A nanobody against a PCRF domain-containing protein

We began with a 124-residue nanobody lying against a helical surface of a PCRF domain-containing protein from Chloroflexota. Every structure and binding change I describe came from a computational model, and none was observed experimentally.

The target sequence, possibly one domain of the protein: MDALKQEVRQAWEERVIEAQTKIWETIEPELARWQYEQMNAQRLLSKAQDQAGRETWQTQVDVYQMLVIEAENDLEKEQEELALCEAMIAEIDADLAASD

The starting nanobody: QVQLQESGGGLVQAGGSLRLSCAASGRTDSTQYMGWFRQAPGKEREFVAAIRLSSGNTYDADSVKGRFAISRDNAKNTVYLQMNSLKPEDTAVYYCAAFNVVYSGGSPSIYDYWGQGTQVTVSS

Backbone model:
């Protein structure tokens, strides 16, 4: 009987939903926001006309660069989770098909 | 107000190691990130590594990935930069920084504090 395999499959599907939710609702919006803010800070840095202005905008560029790196690493981590979960579901589906 | 005190810089031969330390004091309870930036002569300051204090997650620049590691003590008041396999290109002043991102009306504001910098010199 394949009821146990379906229960295990459901657990993997719940992890897929969790990872997709983090990506869609948090990580991708944050990444897009930080990339925009970094571009804006770089533009303002290029227009700075004194050392105080350059230091102000250079600090913003530096911090937004770090925030982009954080979001990119978080995205990669969740994409690896998705790939794992999809592989496990595919294995279960193949087993179920072979039992027909 | 956050105060940052750096230590551990110096002269080292290529291939060697150093560990930088940065102790934070003052109002550290609202600090979201601590990290390291560096500036070589004639170059713009660049990001090296950071840690998000709430999660302990760490983030490295590609130029130092696999060679440098940021970490923190249990009290979360001190961060370290372990620098291995040092190259002459790593010669720079290293700055510790602490910062927050605060949203007001949908726009982020950066609140930041910087140490005085410590010189790292890697001889070939």
């Amino acid at each position: 009987m394949d009821a146990l395999k379906q229960e295990v499959r459901q657990a993997w599907e719940e992890r897929v939903i969790e990872a997709q939710t983090k990506i869609w609702e948090t990580i991708e919006p944050e990444l897009a926001r930080w990339q925009y803010e970094q571009m804006n800070a770089q533009r303002l840095l290029s227009k700075a006309q004194d050392q105080a202005g350059r230091e102000t905008w250079q600090t913003q560029v530096d911090v937004y660069q770090m925030l982009v790196i954080e979001a990119e690493n978080d995205l990669e981590k969740e994409q690896e989770e998705l790939a794992l979960c999809e592989a496990m579901i595919a294995e279960i589906d193949a087993d179920l098909a072979a039992s027909d | 107000q956050v105060q940052l005190q750096e230590s551990g810089g110096g002269l080292v031969q290529a291939g060697g190691s150093l560990r930088l330390s940065c102790a934070a004091s003052g109002r550290t309870d609202s600090t979201q990130y601590m990290g390291w930036f560096r500036q070589a002569p004639g170059k713009e300051r660049e990001f090296v590594a950071a840690i998000r204090l709430s999660s302990g997650n760490t983030y490295d620049a590609d130029s130092v990935k696999g060679r440098f590691a940021i970490s923190r003590d249990n009290a979360k008041n001190t961060v370290y930069l372990q620098m291995n396999s040092l190259k002459p290109e790593d010669t720079a002043v290293y700055y510790c920084a602490a910062f927050n991102v605060v949203y007001s009306g949908g726009s982020p504001s950066i609140y930041d504090y910087w140490g005085q910098g410590t010189q790292v010199t890697v001889s070939s």

Numbering runs sequentially along each chain, without an antibody scheme. At the start, the binder's CDR1 and CDR2 lay around the target's M66 and E70, its CDR3 stretched from the target's V63 across to W34, and its framework met the target's T59 and D62. Each candidate was built on the best design so far, the current lead.

Candidate 1 was A50L+P108R. The binder's A50, in CDR2, had rested against the target's M66, and P108, in CDR3, against the target's W34, E37 and Y64. The interaction made by this variant was predicted to lose strength against the current lead. No reliable pose emerged. Either larger side chain might have crowded the interface.

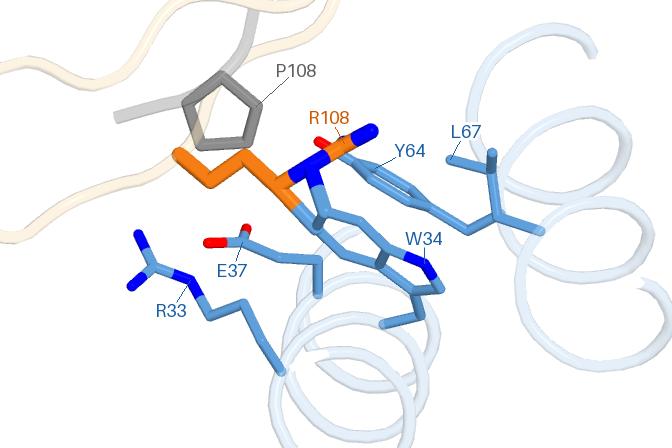
P108R near the target's R33, W34, E37, Y64 and L67, with the old side chain gray, the new one orange and target residues blue. Here and below, any dashes link polar atoms that lie close in one sampled model; only those that persist from model to model count as bonds in the text.

Candidate 2 was V101K, in CDR3, where valine had touched the target's L67. For this binder, V101K was predicted to hinder binding, and its placement became uncertain. A charged lysine was probably a poor partner for that hydrophobic leucine.

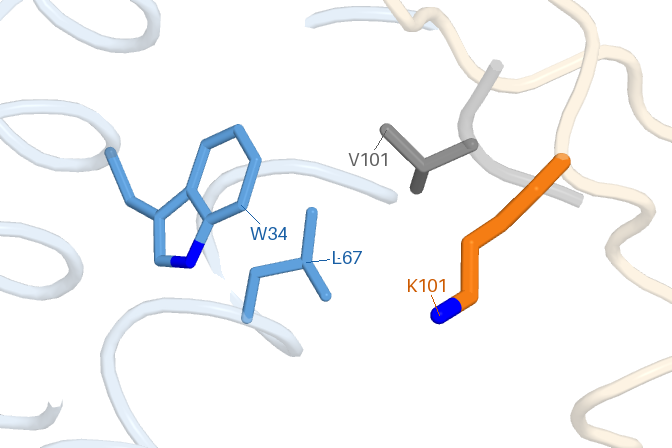
V101K laid onto the earlier pose, with the target's W34 and L67.

Candidate 3 was F99E+G106W, both in CDR3. F99 had covered the target's V63 and M66, and the backbone of G106 had hydrogen-bonded to the target's R33. Here's my read on the prediction: probably a loss in affinity. The model found no convincing arrangement. Burying a carboxylate is costly, and replacing glycine can strain a loop, but I couldn't separate the two.

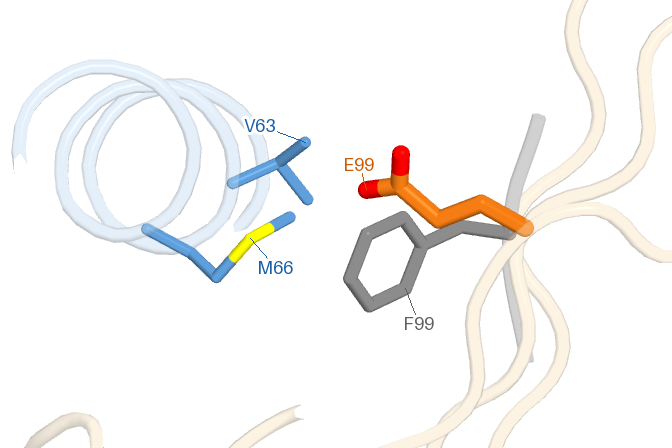
F99E laid onto the earlier pose, with the target's V63 and M66.

Candidate 4 was I110P. This CDR3 isoleucine had nestled against the target's Q60, V63 and Y64. All told, the variant was predicted to bind the target more weakly, and it had no dependable pose. Proline may have offered too little reach while also constraining the backbone.

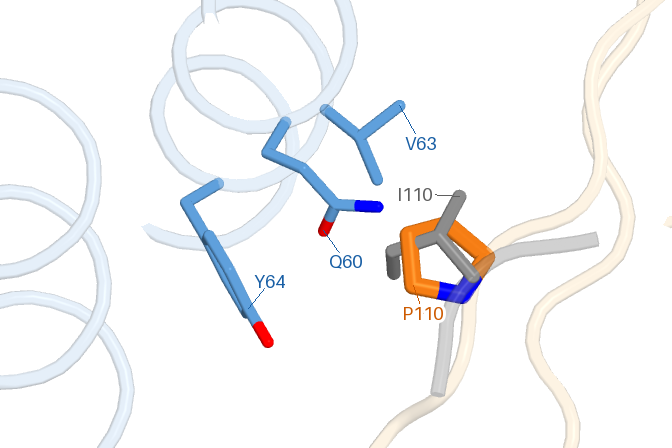
I110P with the target's Q60, V63 and Y64.

Candidate 5 was Y33G, in CDR1. The tyrosine had lain against the target's M66, L67 and E70 and hydrogen-bonded to E70. The modelled interaction lost strength against the current lead, and the binder's position was unresolved. Glycine presumably gave up both the ring's packing and its polar anchor.

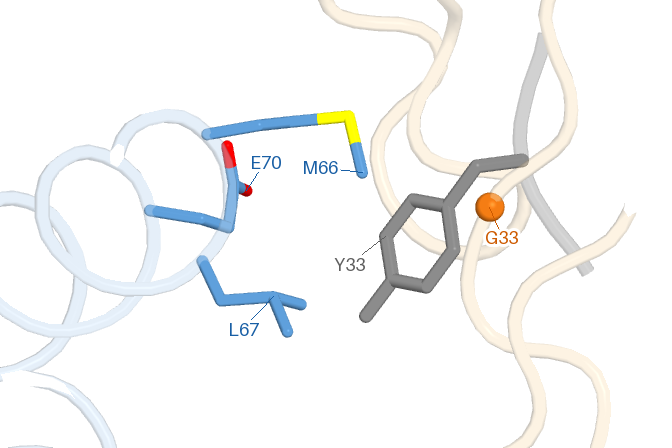
Y33G with the target's M66, L67 and E70.

Candidate 6 was I110V, again at the CDR3 position touching the target's Q60, V63 and Y64. For this binder, I110V was expected to hinder binding. It could not be placed with confidence. Valine is only one carbon smaller, so this result, alongside proline's, suggested that the site needed isoleucine's full reach.

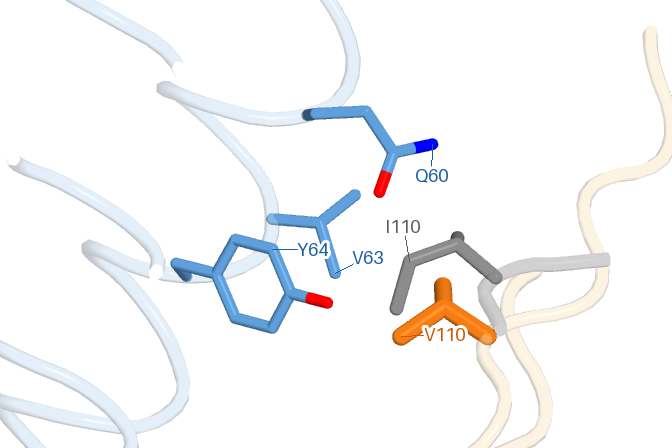
I110V with the target's Q60, V63 and Y64.

Candidate 7 was Y33T+Y103F. Y33 had engaged the target's M66, L67 and E70, while Y103, in CDR3, had leaned on the target's W34. My read on the computed result was a probable loss in affinity. No trustworthy pose appeared. Given the glycine result, I suspected the missing ring at position 33, though Y103F was never tested alone.

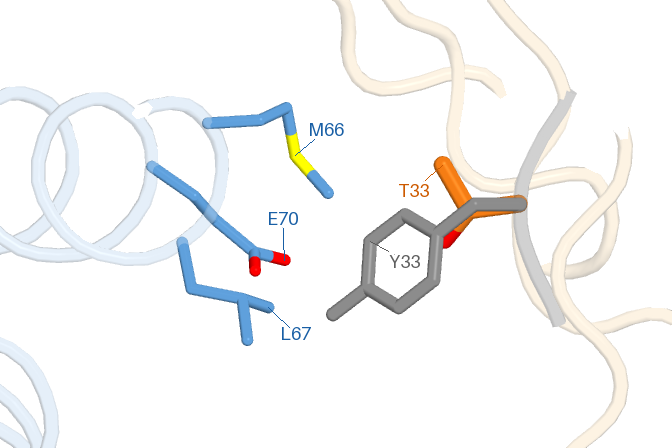
Y33T laid onto the earlier pose, with the target's M66, L67 and E70.

Candidate 8 was Y103I, replacing the tyrosine beside the target's W34. All told, this variant was predicted to bind more strongly, and it became the current lead. Isoleucine kept the W34 contact, while the binder's R45 lost its hydrogen bond to the target's T59. A branched hydrophobe may have fitted the tryptophan better, but the contacts alone didn't explain the gain.

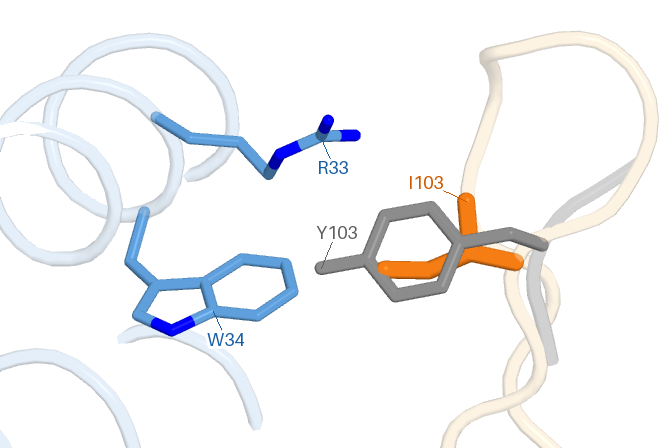
Y103I with the target's R33 and W34.

Candidate 9 was R52P, in CDR2, where arginine had formed a salt bridge with the target's E70. The predicted interaction lost strength against the current lead. Proline only grazed E70. The binder's R45 regained its bond to T59, but its F47 and D112 lost contact with the target's Q65 and T59, respectively. Removing the charge pair was the likeliest cost.

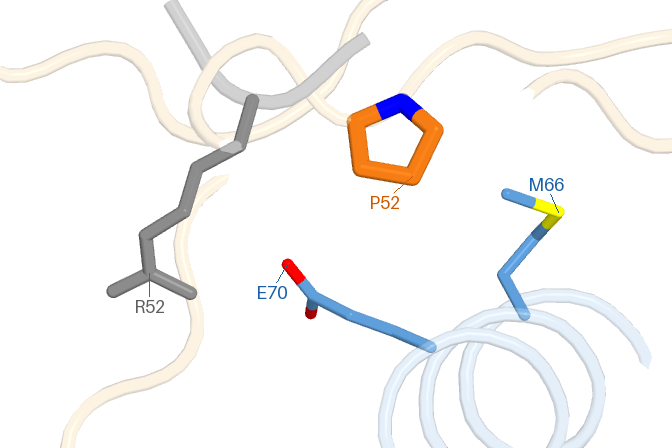
R52P with the target's M66 and E70.

Candidate 10 was S55R+P108T. S55, in CDR2, had made no lasting contact, and P108 had sat against the target's W34, E37 and Y64. For this binder, the pair was predicted to help binding, and both were carried forward. R55 formed salt bridges with the target's E70 and D74, while T108 hydrogen-bonded to the target's R33 and still touched E37 and Y64. In the framework, E44 gained a salt bridge to the target's R54 as R45 lost one to D62. Both substitutions plausibly suited their charged surroundings, so I couldn't credit either alone.

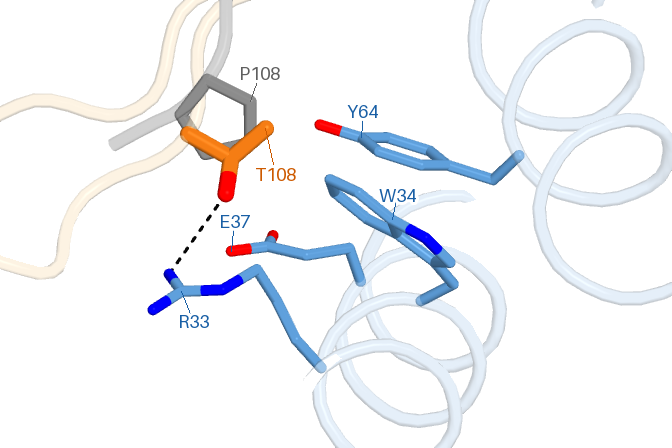
P108T with the target's R33, W34, E37 and Y64.

Candidate 11 was F99W. In the current lead, the phenylalanine had touched the target's T59 and V63. Here's my read on the model's answer: probably a large loss in affinity. Tryptophan contacted V63 and M66, while the binder's Y59 lost a hydrogen bond to the backbone of M66 and its E44 left the target's Q51. The bigger ring may have nudged its neighbours out of place.

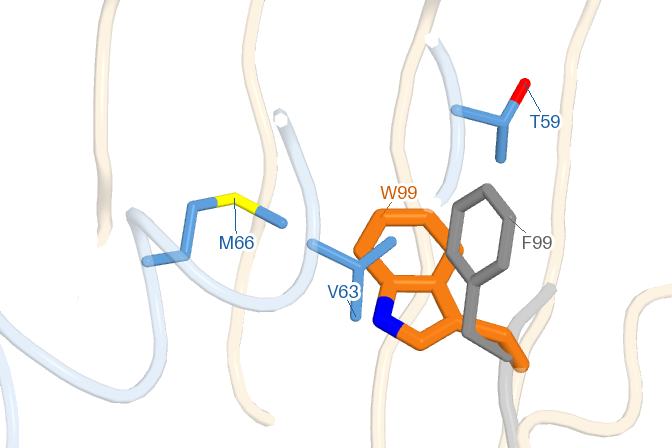
F99W with the target's T59, V63 and M66.

Candidate 12 was Y59N, in CDR2. The tyrosine had lain against the target's M66 and I69 and hydrogen-bonded to the backbone of M66. All told, the variant was computed to bind more strongly, and it took over as the current lead. Asparagine touched the target's E70 and hydrogen-bonded to N73. The binder's Y33 regained packing on E70, and its F37 and R45 met D62, though some other contacts lapsed. A smaller polar residue perhaps let the interface settle more comfortably.

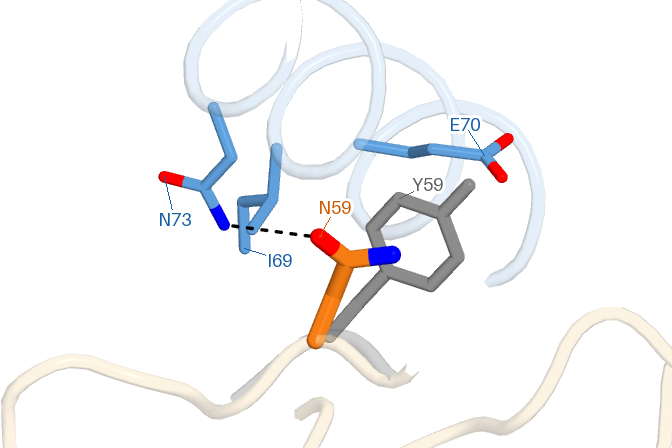
Y59N with the target's I69, E70 and N73, the old binder laid onto the new pose.

Candidate 13 was F99L, at the ring now resting on the target's V63 and M66. The modelled interaction lost a great deal of strength against the current lead, and no credible pose remained. Since tryptophan had also fared badly, the site seemed to need phenylalanine's particular size and shape, beyond mere hydrophobicity.

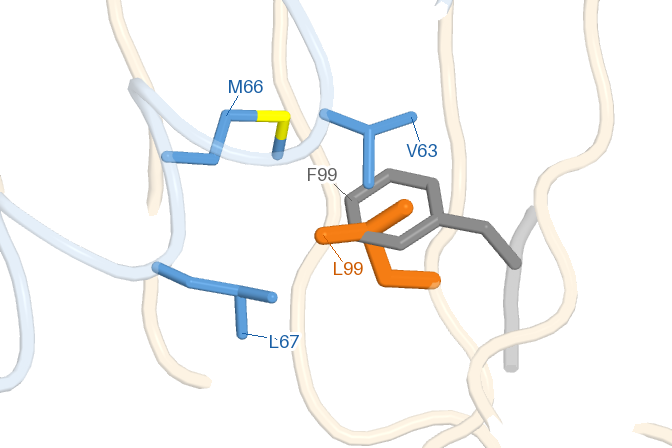
F99L with the target's V63, M66 and L67.

Candidate 14 was N57D, in CDR2, where asparagine had hydrogen-bonded to the target's E70. For this binder, N57D was predicted to hinder binding severely. The model couldn't settle on a placement. Aspartate has nearly the same shape, but it likely turned a hydrogen bond into repulsion between two acids.

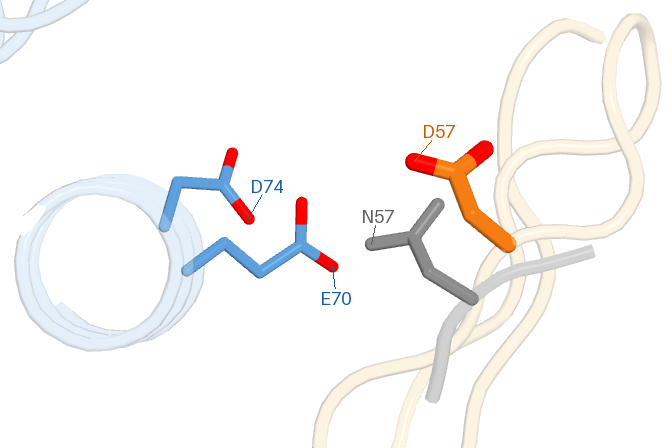
N57D with the target's E70 and D74.

Candidate 15 was R55D, replacing the CDR2 arginine paired with the target's E70 and D74. My read on this prediction was a probable large drop in affinity. Aspartate held no stable contact, and although the binder's R52 picked up D74, its Y33 lost the hydrogen bond to E70. The acidic patch apparently favored a positive charge here.

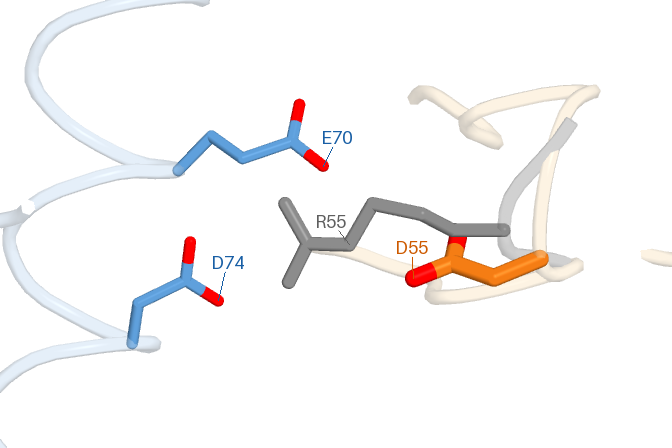
R55D with the target's E70 and D74.

Candidate 16 was Y33A. The CDR1 tyrosine had still spanned the target's M66, L67 and E70, with its hydrogen bond to E70. All told, the variant was predicted to bind far more weakly, with no well-defined pose. Like glycine and threonine, alanine was probably too short to do either job.

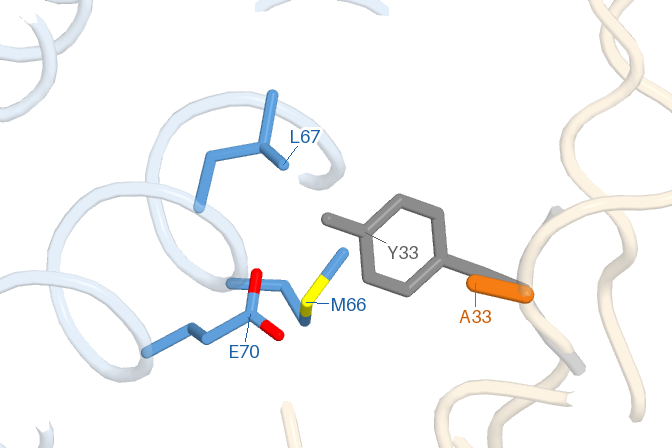
Y33A laid onto the earlier pose, with the target's M66, L67 and E70.

Candidate 17 was D112F, in CDR3, where aspartate had touched the target's T59. The predicted interaction gained strength over the current lead, and the substitution was kept. Phenylalanine reached both T59 and V63. The binder's F37 shifted from the target's D62 to T59, and its F47 gained a backbone hydrogen bond to D62 as R45 lost its salt bridge there. A ring likely suited this uncharged patch better than a carboxylate.

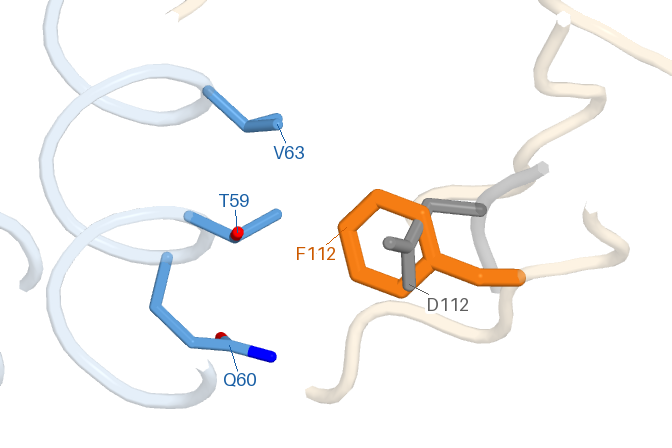
D112F with the target's T59, Q60 and V63.

That left the best design overall, S55R+Y59N+Y103I+P108T+D112F, which had a confidently modelled interface and was predicted to bind far better than the start.

Its sequence: QVQLQESGGGLVQAGGSLRLSCAASGRTDSTQYMGWFRQAPGKEREFVAAIRLSRGNTNDADSVKGRFAISRDNAKNTVYLQMNSLKPEDTAVYYCAAFNVVISGGSTSIYFYWGQGTQVTVSS

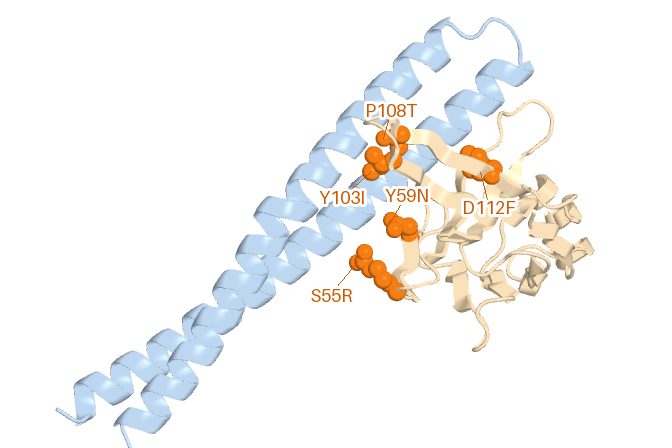
The whole final complex, with the target pale blue, the binder pale orange and side chains that differ from the start as orange spheres.

So what did this target want? The predictions favored hydrophobic cover from the target's T59 through V63 and M66 to L67, supplied by the binder's F99, V101, I110 and F112. They favored a tyrosine at binder position 33, which both packed and bonded to E70. Facing the target's acidic E70 and D74, they favored positive charges and a hydrogen-bond donor, namely R52, R55 and N57, with a small polar residue nearby at 59. Around the target's R33, W34 and E37, they favored a branched hydrophobe at 103 and accommodated a hydrogen-bonding threonine at 108, though that arrived together with R55.

The predictions argued against acids at binder positions 55 and 57, lysine at 101, proline at 52, shorter side chains at 33 or 110, and either a larger or a smaller hydrophobe at 99.